The target is a DUF302 domain-containing protein from Hyphomicrobiales.

Target sequence: MPAVKVSSTLIPVEHVRINCRRAFNEVRAALETDLPKLDEHIKVLLSNGDEGRIKEIEEHGPRLFMFLSRDHGELLGIAGRKRNAVQYEIGNPITASKMTRHNLGAALYAPLRVALFETEAGDVVFEYDRPSTLFGQFEDETISDVGRYLDHELEAALVKVAG

Starting minibinder sequence: SSAADRARLEELQRRAKAIMRNMKGDEEDLRRLAPLYAEVKELLSRNPGDEEIADLYLKVFKAYYAVKRRQ

Modelled complex:
Amino acid sequence: MPAVKVSSTLIPVEHVRINCRRAFNEVRAALETDLPKLDEHIKVLLSNGDEGRIKEIEEHGPRLFMFLSRDHGELLGIAGRKRNAVQYEIGNPITASKMTRHNLGAALYAPLRVALFETEAGDVVFEYDRPSTLFGQFEDETISDVGRYLDHELEAALVKVAG
Amino acid sequence: SSAADRARLEELQRRAKAIMRNMKGDEEDLRRLAPLYAEVKELLSRNPGDEEIADLYLKVFKAYYAVKRRQ
Repeated sequence: MPAVKVSSTLIPVEHVRINCRRAFNEVRAALETDLPKLDEHIKVLLSNGDEGRIKEIEEHGPRLFMFLSRDHGELLGIAGRKRNAVQYEIGNPITASKMTRHNLGAALYAPLRVALFETEAGDVVFEYDRPSTLFGQFEDETISDVGRYLDHELEAALVKVAG
Repeated sequence: SSAADRARLEELQRRAKAIMRNMKGDEEDLRRLAPLYAEVKELLSRNPGDEEIADLYLKVFKAYYAVKRRQ
């Protein structure tokens, strides 16, 4: 049997911070209200491959869904002090499929990861890695085009609720 | 699918039609659509391969989102 091989490369990534003009709980509530949750029924309809329904969801549905949220701030109760921090997974399965059909490695970054947290200084911030710089590593123009689309859509969605 | 589920589907279809006919794109529409959306989701869960229920689900989903993004 051939030996397991490990290889690694460094990739340049643009880290983005958005400074919010609202309190943490207001930004959290606004984002979680504004982005529809991705539920099992949408996933089933998409996976069934019905071209007409997929087109309807793409054209008339949300551009971004909330896949998951994880309350990291609550978890810090382990360290004796809870903080204001939530991790989100935000994306769209249709958009992801336009990348993964060309390179399955794109699945590593779809859905997109976003952090919302309050700094020690009391600033409320979103932080994330710019999609086009993550997806650019695959050296595929179709994937890179989708990455640039996601740069715009994600930033717009976060700025909308930031203040 | 059961006869009860078929009757439920017809009732939900009538409610969807009534709500959509009178939509104004405001928060009241979300209040009317939210329970309908939940009930259609439950019916689809019980009947995952049913094309008519899936079509209703998609119709209600699109209507709900169209109003929600305006808020």

All structures and binding changes described here are computed, not measured, and reflect how a predictive model rates each variant's interface.

## Mutant 1: Lys41Ala

Lys41, on the binder's second helix, forms a salt bridge with target Asp39 and meets target His41 through packing and a backbone hydrogen bond. Replacing it with alanine is predicted to be helpful, and this mutant becomes the reference. Ala41 still rests against His41, while binder Tyr37 now hydrogen-bonds to Asp39. A short side chain may leave its neighbours more room to settle against the target.

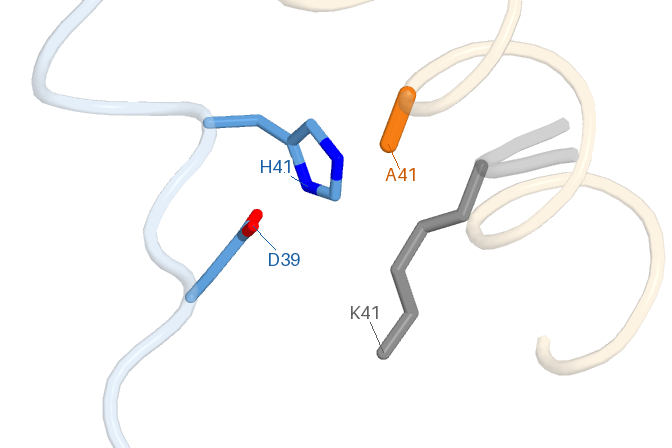
Lys41Ala beside target Asp39 and His41, with the old side chain gray, the new one orange and target residues blue. Each close-up shows one of several predicted models, with close polar atoms joined by dashes; the text counts only contacts that most of the models share.

## Mutant 2: Gly25Leu, Tyr37Lys, Ser45Asp

Binder Gly25 lies in a loop with no lasting target contact. On helix 2, Tyr37 hydrogen-bonds to target Asp39, and Ser45 grazes target His41 and Val44. The mutant ranks lower than the reference. Lys37 makes a salt bridge with Asp39 and Asp45 hydrogen-bonds to His41, but binder Leu44 leaves target Val44 and Leu45. The lost packing may matter, as may the loss of a flexible glycine, though no single mutation can be blamed.

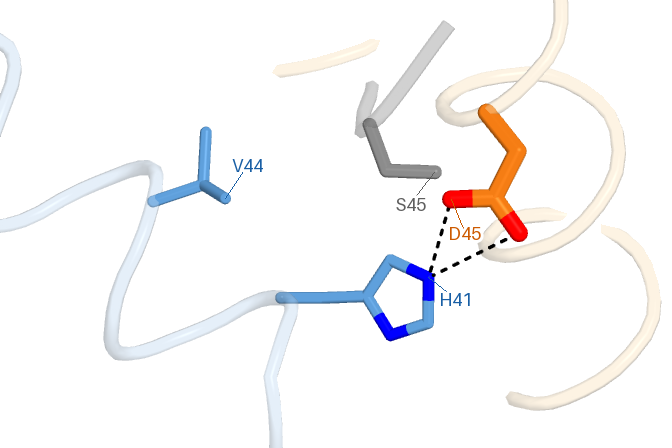
Ser45Asp beside target His41 and Val44.

## Mutant 3: Ala41His, Lys62Arg, Tyr65Glu

Binder Ala41 touches target His41. On helix 3, Lys62 pairs with target Glu56, and Tyr65 covers target loop residues Pro36, Gly61 and Pro62. The result is a large predicted loss. The new histidine hydrogen-bonds to target Asp39, which binder Tyr37 releases. Arg62 keeps the salt bridge, while Glu65 no longer reaches Gly61. Exchanging an aromatic ring for a charge beside prolines is a plausible cost, as is renewed bulk at binder position 41.

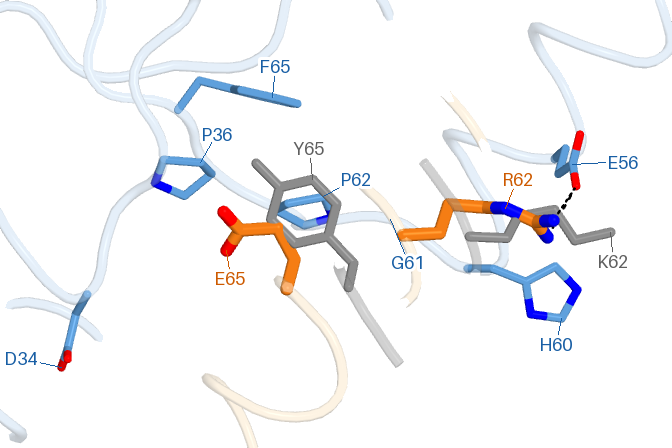
Tyr65Glu and Lys62Arg near target Pro36, Glu56, His60, Gly61 and Pro62.

## Mutant 4: Glu51Pro, Phe61Tyr, Lys62Leu

On binder helix 3, Glu51 forms a salt bridge with target Arg53 but sits near the like charge of target Asp50. Phe61 touches target Ile42, Ile57 and Gly61, and Lys62 pairs with target Glu56. Together the mutations are predicted to be advantageous, and all are carried forward.

Pro51 keeps a backbone hydrogen bond to Arg53, Tyr61 lies against target Asp39, Ile42 and Pro62, and Leu62 against target Glu56 and His60. Relief of charge repulsion and the new packing may outweigh the lost salt bridges, but the contributions cannot be separated.

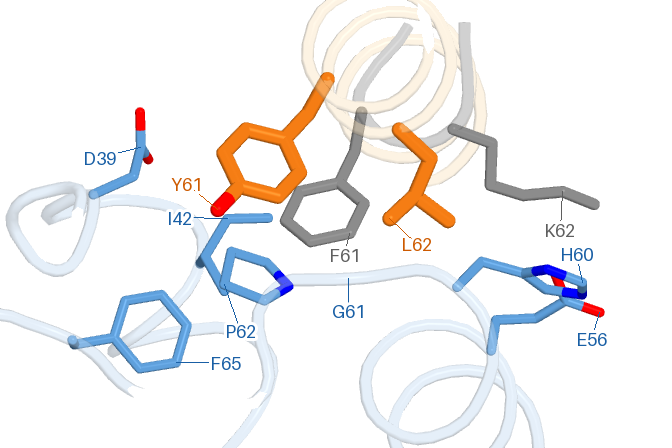
Phe61Tyr and Lys62Leu near target Asp39, Ile42, Glu56, His60 and Pro62.

## Mutant 5: Tyr37Lys, Arg69Lys

Binder Tyr37 hydrogen-bonds to target Asp39, while Arg69, late in helix 3, only brushes target His60. This pair ranks higher and becomes the reference. Lys37 forms a salt bridge with Asp39, Lys69 has no stable partner, and binder Ala41 and Pro48 gain backbone hydrogen bonds to target His41 and Asn48, respectively. Charge pairing is a likely contributor, although the same bridge does not rescue mutant 2.

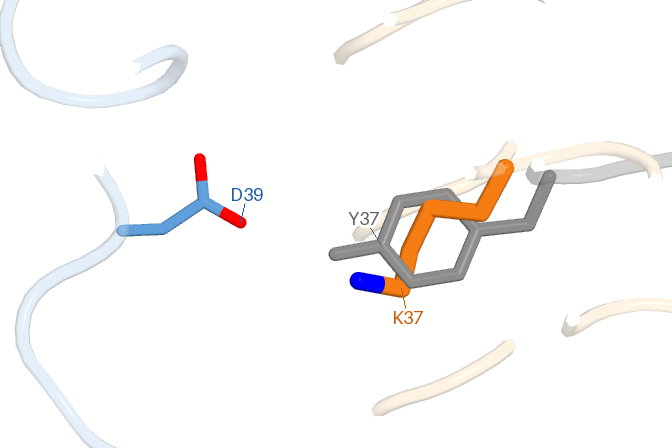
Tyr37Lys beside target Asp39.

## Mutant 6: Pro48Thr, Leu62His, Lys69Asn

Binder Pro48, in the loop before helix 3, has a backbone hydrogen bond to target Asn48. Leu62 leans on target Glu56 and His60, and Lys69 is unengaged. The combination is predicted to be severely damaging. The binder cannot be placed reliably, so its new contacts are unknown. A looser loop or a more polar residue at position 62 could be responsible.

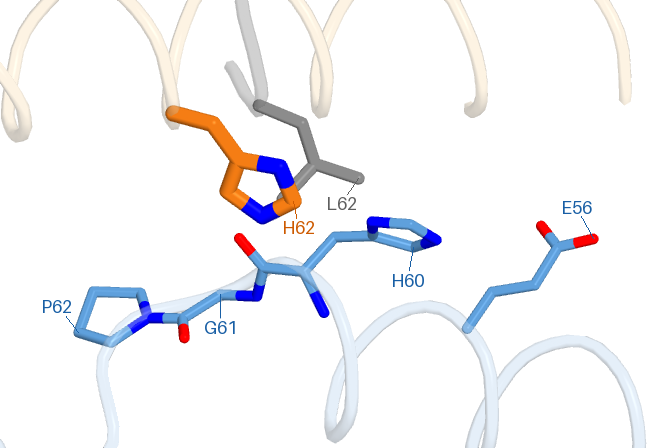
Leu62His near target Glu56, His60, Gly61 and Pro62.

## Mutant 7: Ala54Gly, Ala66Lys

On binder helix 3, Ala54 sits against target Arg53, whereas Ala66 makes no persistent contact. The outcome is a predicted loss. Gly54 only skims target Leu45 and Arg53, binder Leu58 loses its packing with target Leu45 and Glu56, and Lys66 finds no partner. Glycine removes a methyl group and tends to destabilize helices, either of which could loosen this patch.

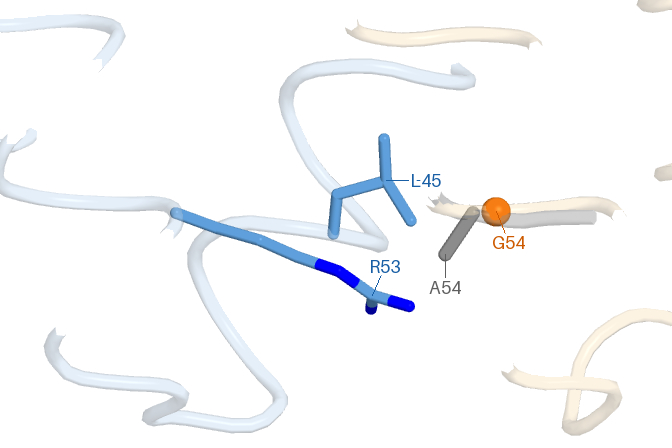
Ala54Gly beside target Leu45 and Arg53.

## Mutant 8: Asp26Thr, Glu28Asp

Neither Asp26, in a binder loop, nor Glu28, on helix 2, steadily touches the target. Changing them is predicted to be harmless, and the reference stays as it is. The new residues also make no lasting contact, which probably explains the neutral result.

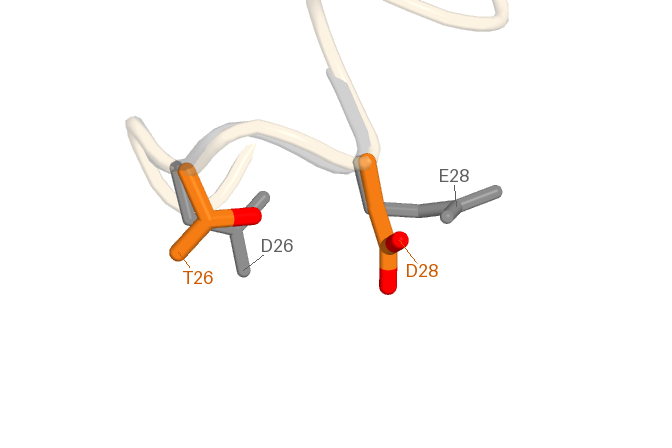
Asp26Thr and Glu28Asp, with no target residue near enough to draw.

## Mutant 9: Ala54Gly

Here binder Ala54, which contacts target Arg53, changes alone. The mutant ranks lower. As in mutant 7, binder Leu58 slips off target Leu45 and Glu56, and binder Pro48 loses its bond to target Asn48. The glycine is therefore enough to produce a predicted loss without Ala66Lys.

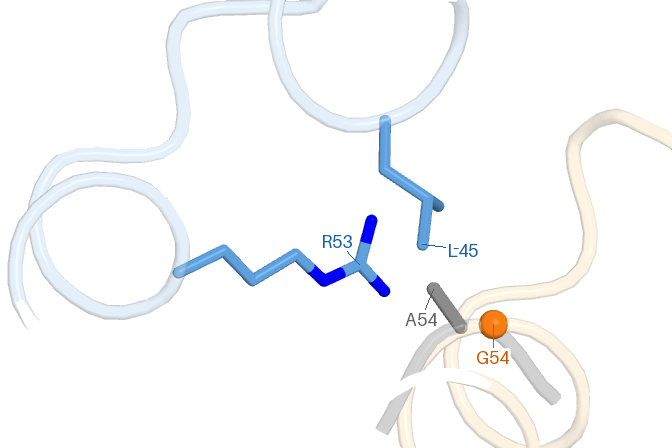
Ala54Gly with target Leu45 and Arg53.

## Mutant 10: Ser1Met, Ala54Gly

Removal of the binder methyl group facing target Arg53 is now paired with a change at Ser1, the binder's unengaged first residue. This is predicted to be harmful. Met1 makes no steady contact and the same packing is lost around Gly54, so the methionine appears to offer no compensation.

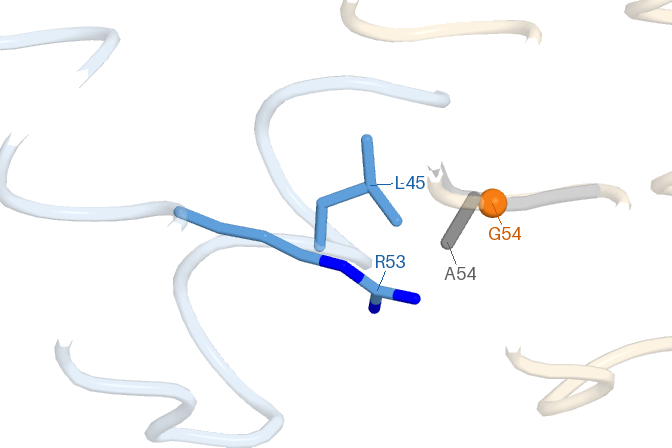
Ala54Gly facing target Leu45 and Arg53.

## Mutant 11: Ala41Pro, Leu44Ile, Leu58Gln

Binder Ala41 and Leu44 both touch target His41, while Leu58, on helix 3, nestles among target Leu45, Arg53, Glu56 and Ile57. The mutant ranks below the reference. Pro41 keeps the packing but loses the backbone hydrogen bond to His41, which Ile44 still touches. Gln58 hydrogen-bonds to Arg53 but leaves Leu45. Proline may distort helix 2, and a polar amide may suit the hydrophobic patch poorly.

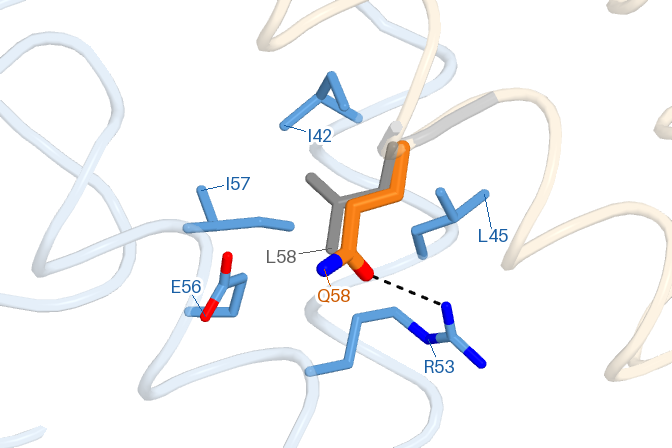
Leu58Gln among target Ile42, Leu45, Arg53, Glu56 and Ile57.

## Mutant 12: Ala7Arg, Ala18Asp, Ser45Asp

Ala7 and Ala18, on binder helix 1, have no regular target contact, and Ser45 hydrogen-bonds to target His41. The mutations are predicted to be tolerated but are not carried forward. Asp45 keeps that bond and the new helix 1 residues remain unengaged, suggesting that either small polar side chain can serve at position 45.

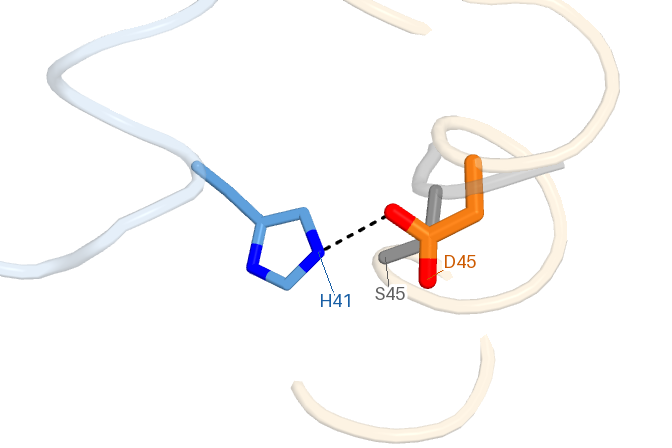
Ser45Asp beside target His41.

## Mutant 13: Ala54Phe, Leu58Gln

Binder Ala54 and Leu58 lie a helical turn apart and both contact target Arg53, with Leu58 also reaching target Leu45, Glu56 and Ile57. A large predicted loss follows, and no dependable arrangement of the complex emerges. Since mutant 11 still docks with Gln58, crowding by the phenylalanine is a reasonable suspect, though it is not tested alone.

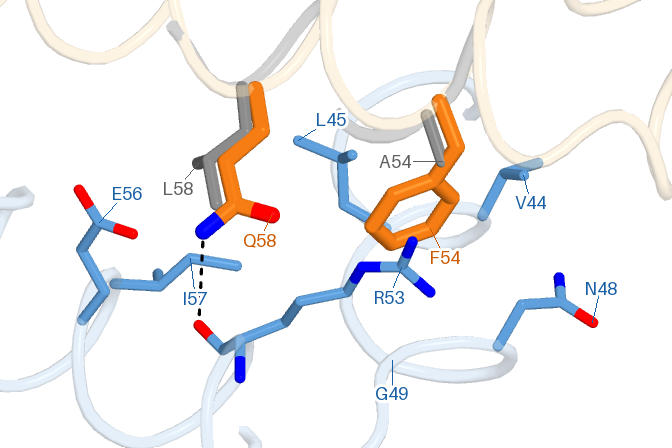
Leu58Gln and Ala54Phe near target Val44, Leu45, Asn48, Arg53, Glu56 and Ile57.

## Mutant 14: Leu58Phe

Binder Leu58, seated among target Leu45, Arg53, Glu56 and Ile57, becomes a larger hydrophobic residue. The mutant ranks far lower. Phe58 keeps those partners and adds target Ile42, but the binder loses contacts from Ala41 to target His41, Pro48 to target Asn48, and Ala54 to Arg53. The ring may wedge the surfaces apart, implying that shape matters here as well as hydrophobicity.

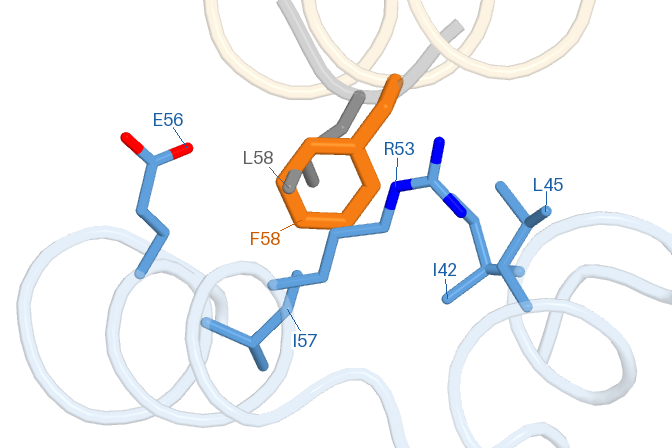
Leu58Phe among target Ile42, Leu45, Arg53, Glu56 and Ile57.

## Mutant 15: Asp55Ile

Asp55, on binder helix 3, forms a salt bridge with target Arg53. Isoleucine in its place is predicted to be highly damaging. The modelled placement is too uncertain to show new contacts. Isoleucine cannot pair with the arginine's charge, so the bridge is probably an important anchor.

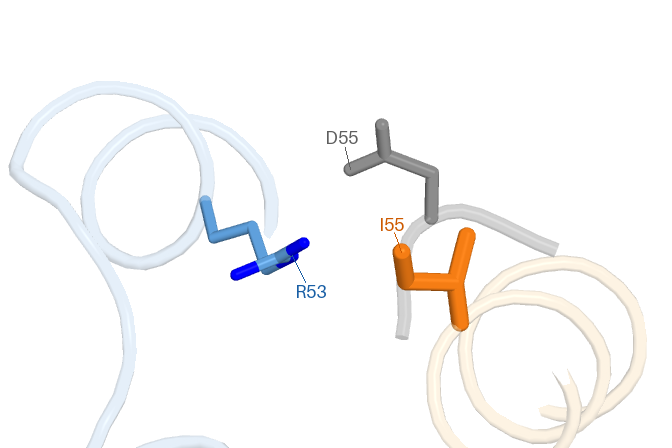
Asp55Ile beside target Arg53.

## Mutant 16: Leu44Ala, Leu58Lys

Binder Leu44 rests on target His41, and Leu58 fills the patch formed by target Leu45, Arg53, Glu56 and Ile57. The predicted loss is large, with no trustworthy binding geometry. Lysine would bring a positive charge near Arg53 and hydrophobic side chains, while alanine would cover less of His41. Either could contribute.

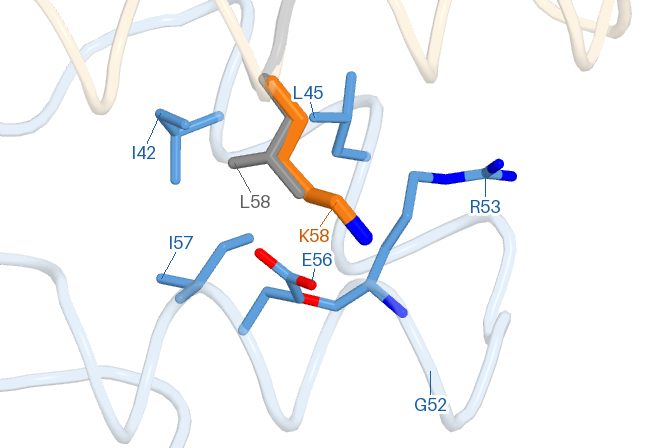
Leu58Lys, overlaid on the reference's pose, near target Ile42, Leu45, Arg53, Glu56 and Ile57.

## The final design and what the predictions favor

The best design is mutant 5, which ranks far higher than the start in predicted binding and has a confidently modelled interface. It carries Tyr37Lys, Lys41Ala, Glu51Pro, Phe61Tyr, Lys62Leu and Arg69Lys.

Final sequence: SSAADRARLEELQRRAKAIMRNMKGDEEDLRRLAPLKAEVAELLSRNPGDPEIADLYLKVYLAYYAVKKRQ

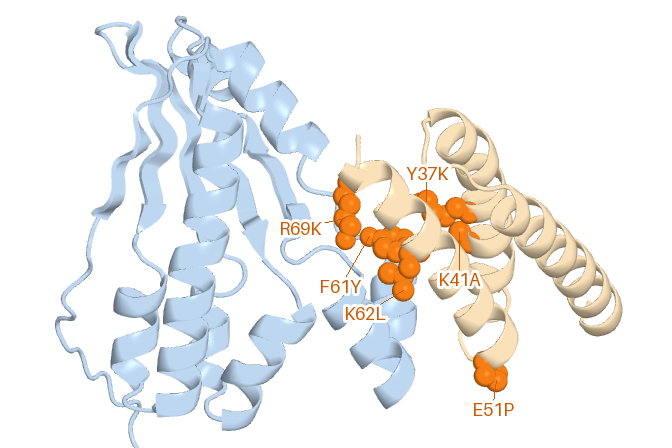
The final complex, with the target pale blue, the binder pale orange and side chains that differ from the start as orange spheres.

On binder helix 3, the predictions favor alanine at 54 and aspartate at 55 against target Arg53, and leucine at 58 against target Leu45 and Ile57. Single mutations support each of these choices. Binder Tyr57 and Tyr61 cover target Asp39 and Ile42, Leu62 meets target Glu56 and His60, and Tyr65 lies on target Gly61 and Pro62. Support for Pro51, Tyr61, Leu62 and Tyr65 in the binder comes only from combined mutations, and Tyr57 is never varied.

On helix 2, the predictions favor alanine at 41 beside target His41. More tentatively, they favor lysine at 37 for target Asp39, an aliphatic residue at 44 and a small hydrogen-bonding one at 45 for His41, and proline at loop position 48 by target Asn48.

The predictions argue against glycine at 54, phenylalanine at 58 and loss of the acid at 55, and, less directly, against bulk at 54 or a polar or charged residue at 58. The changes tried on helix 1 and the loop after it show no predicted benefit.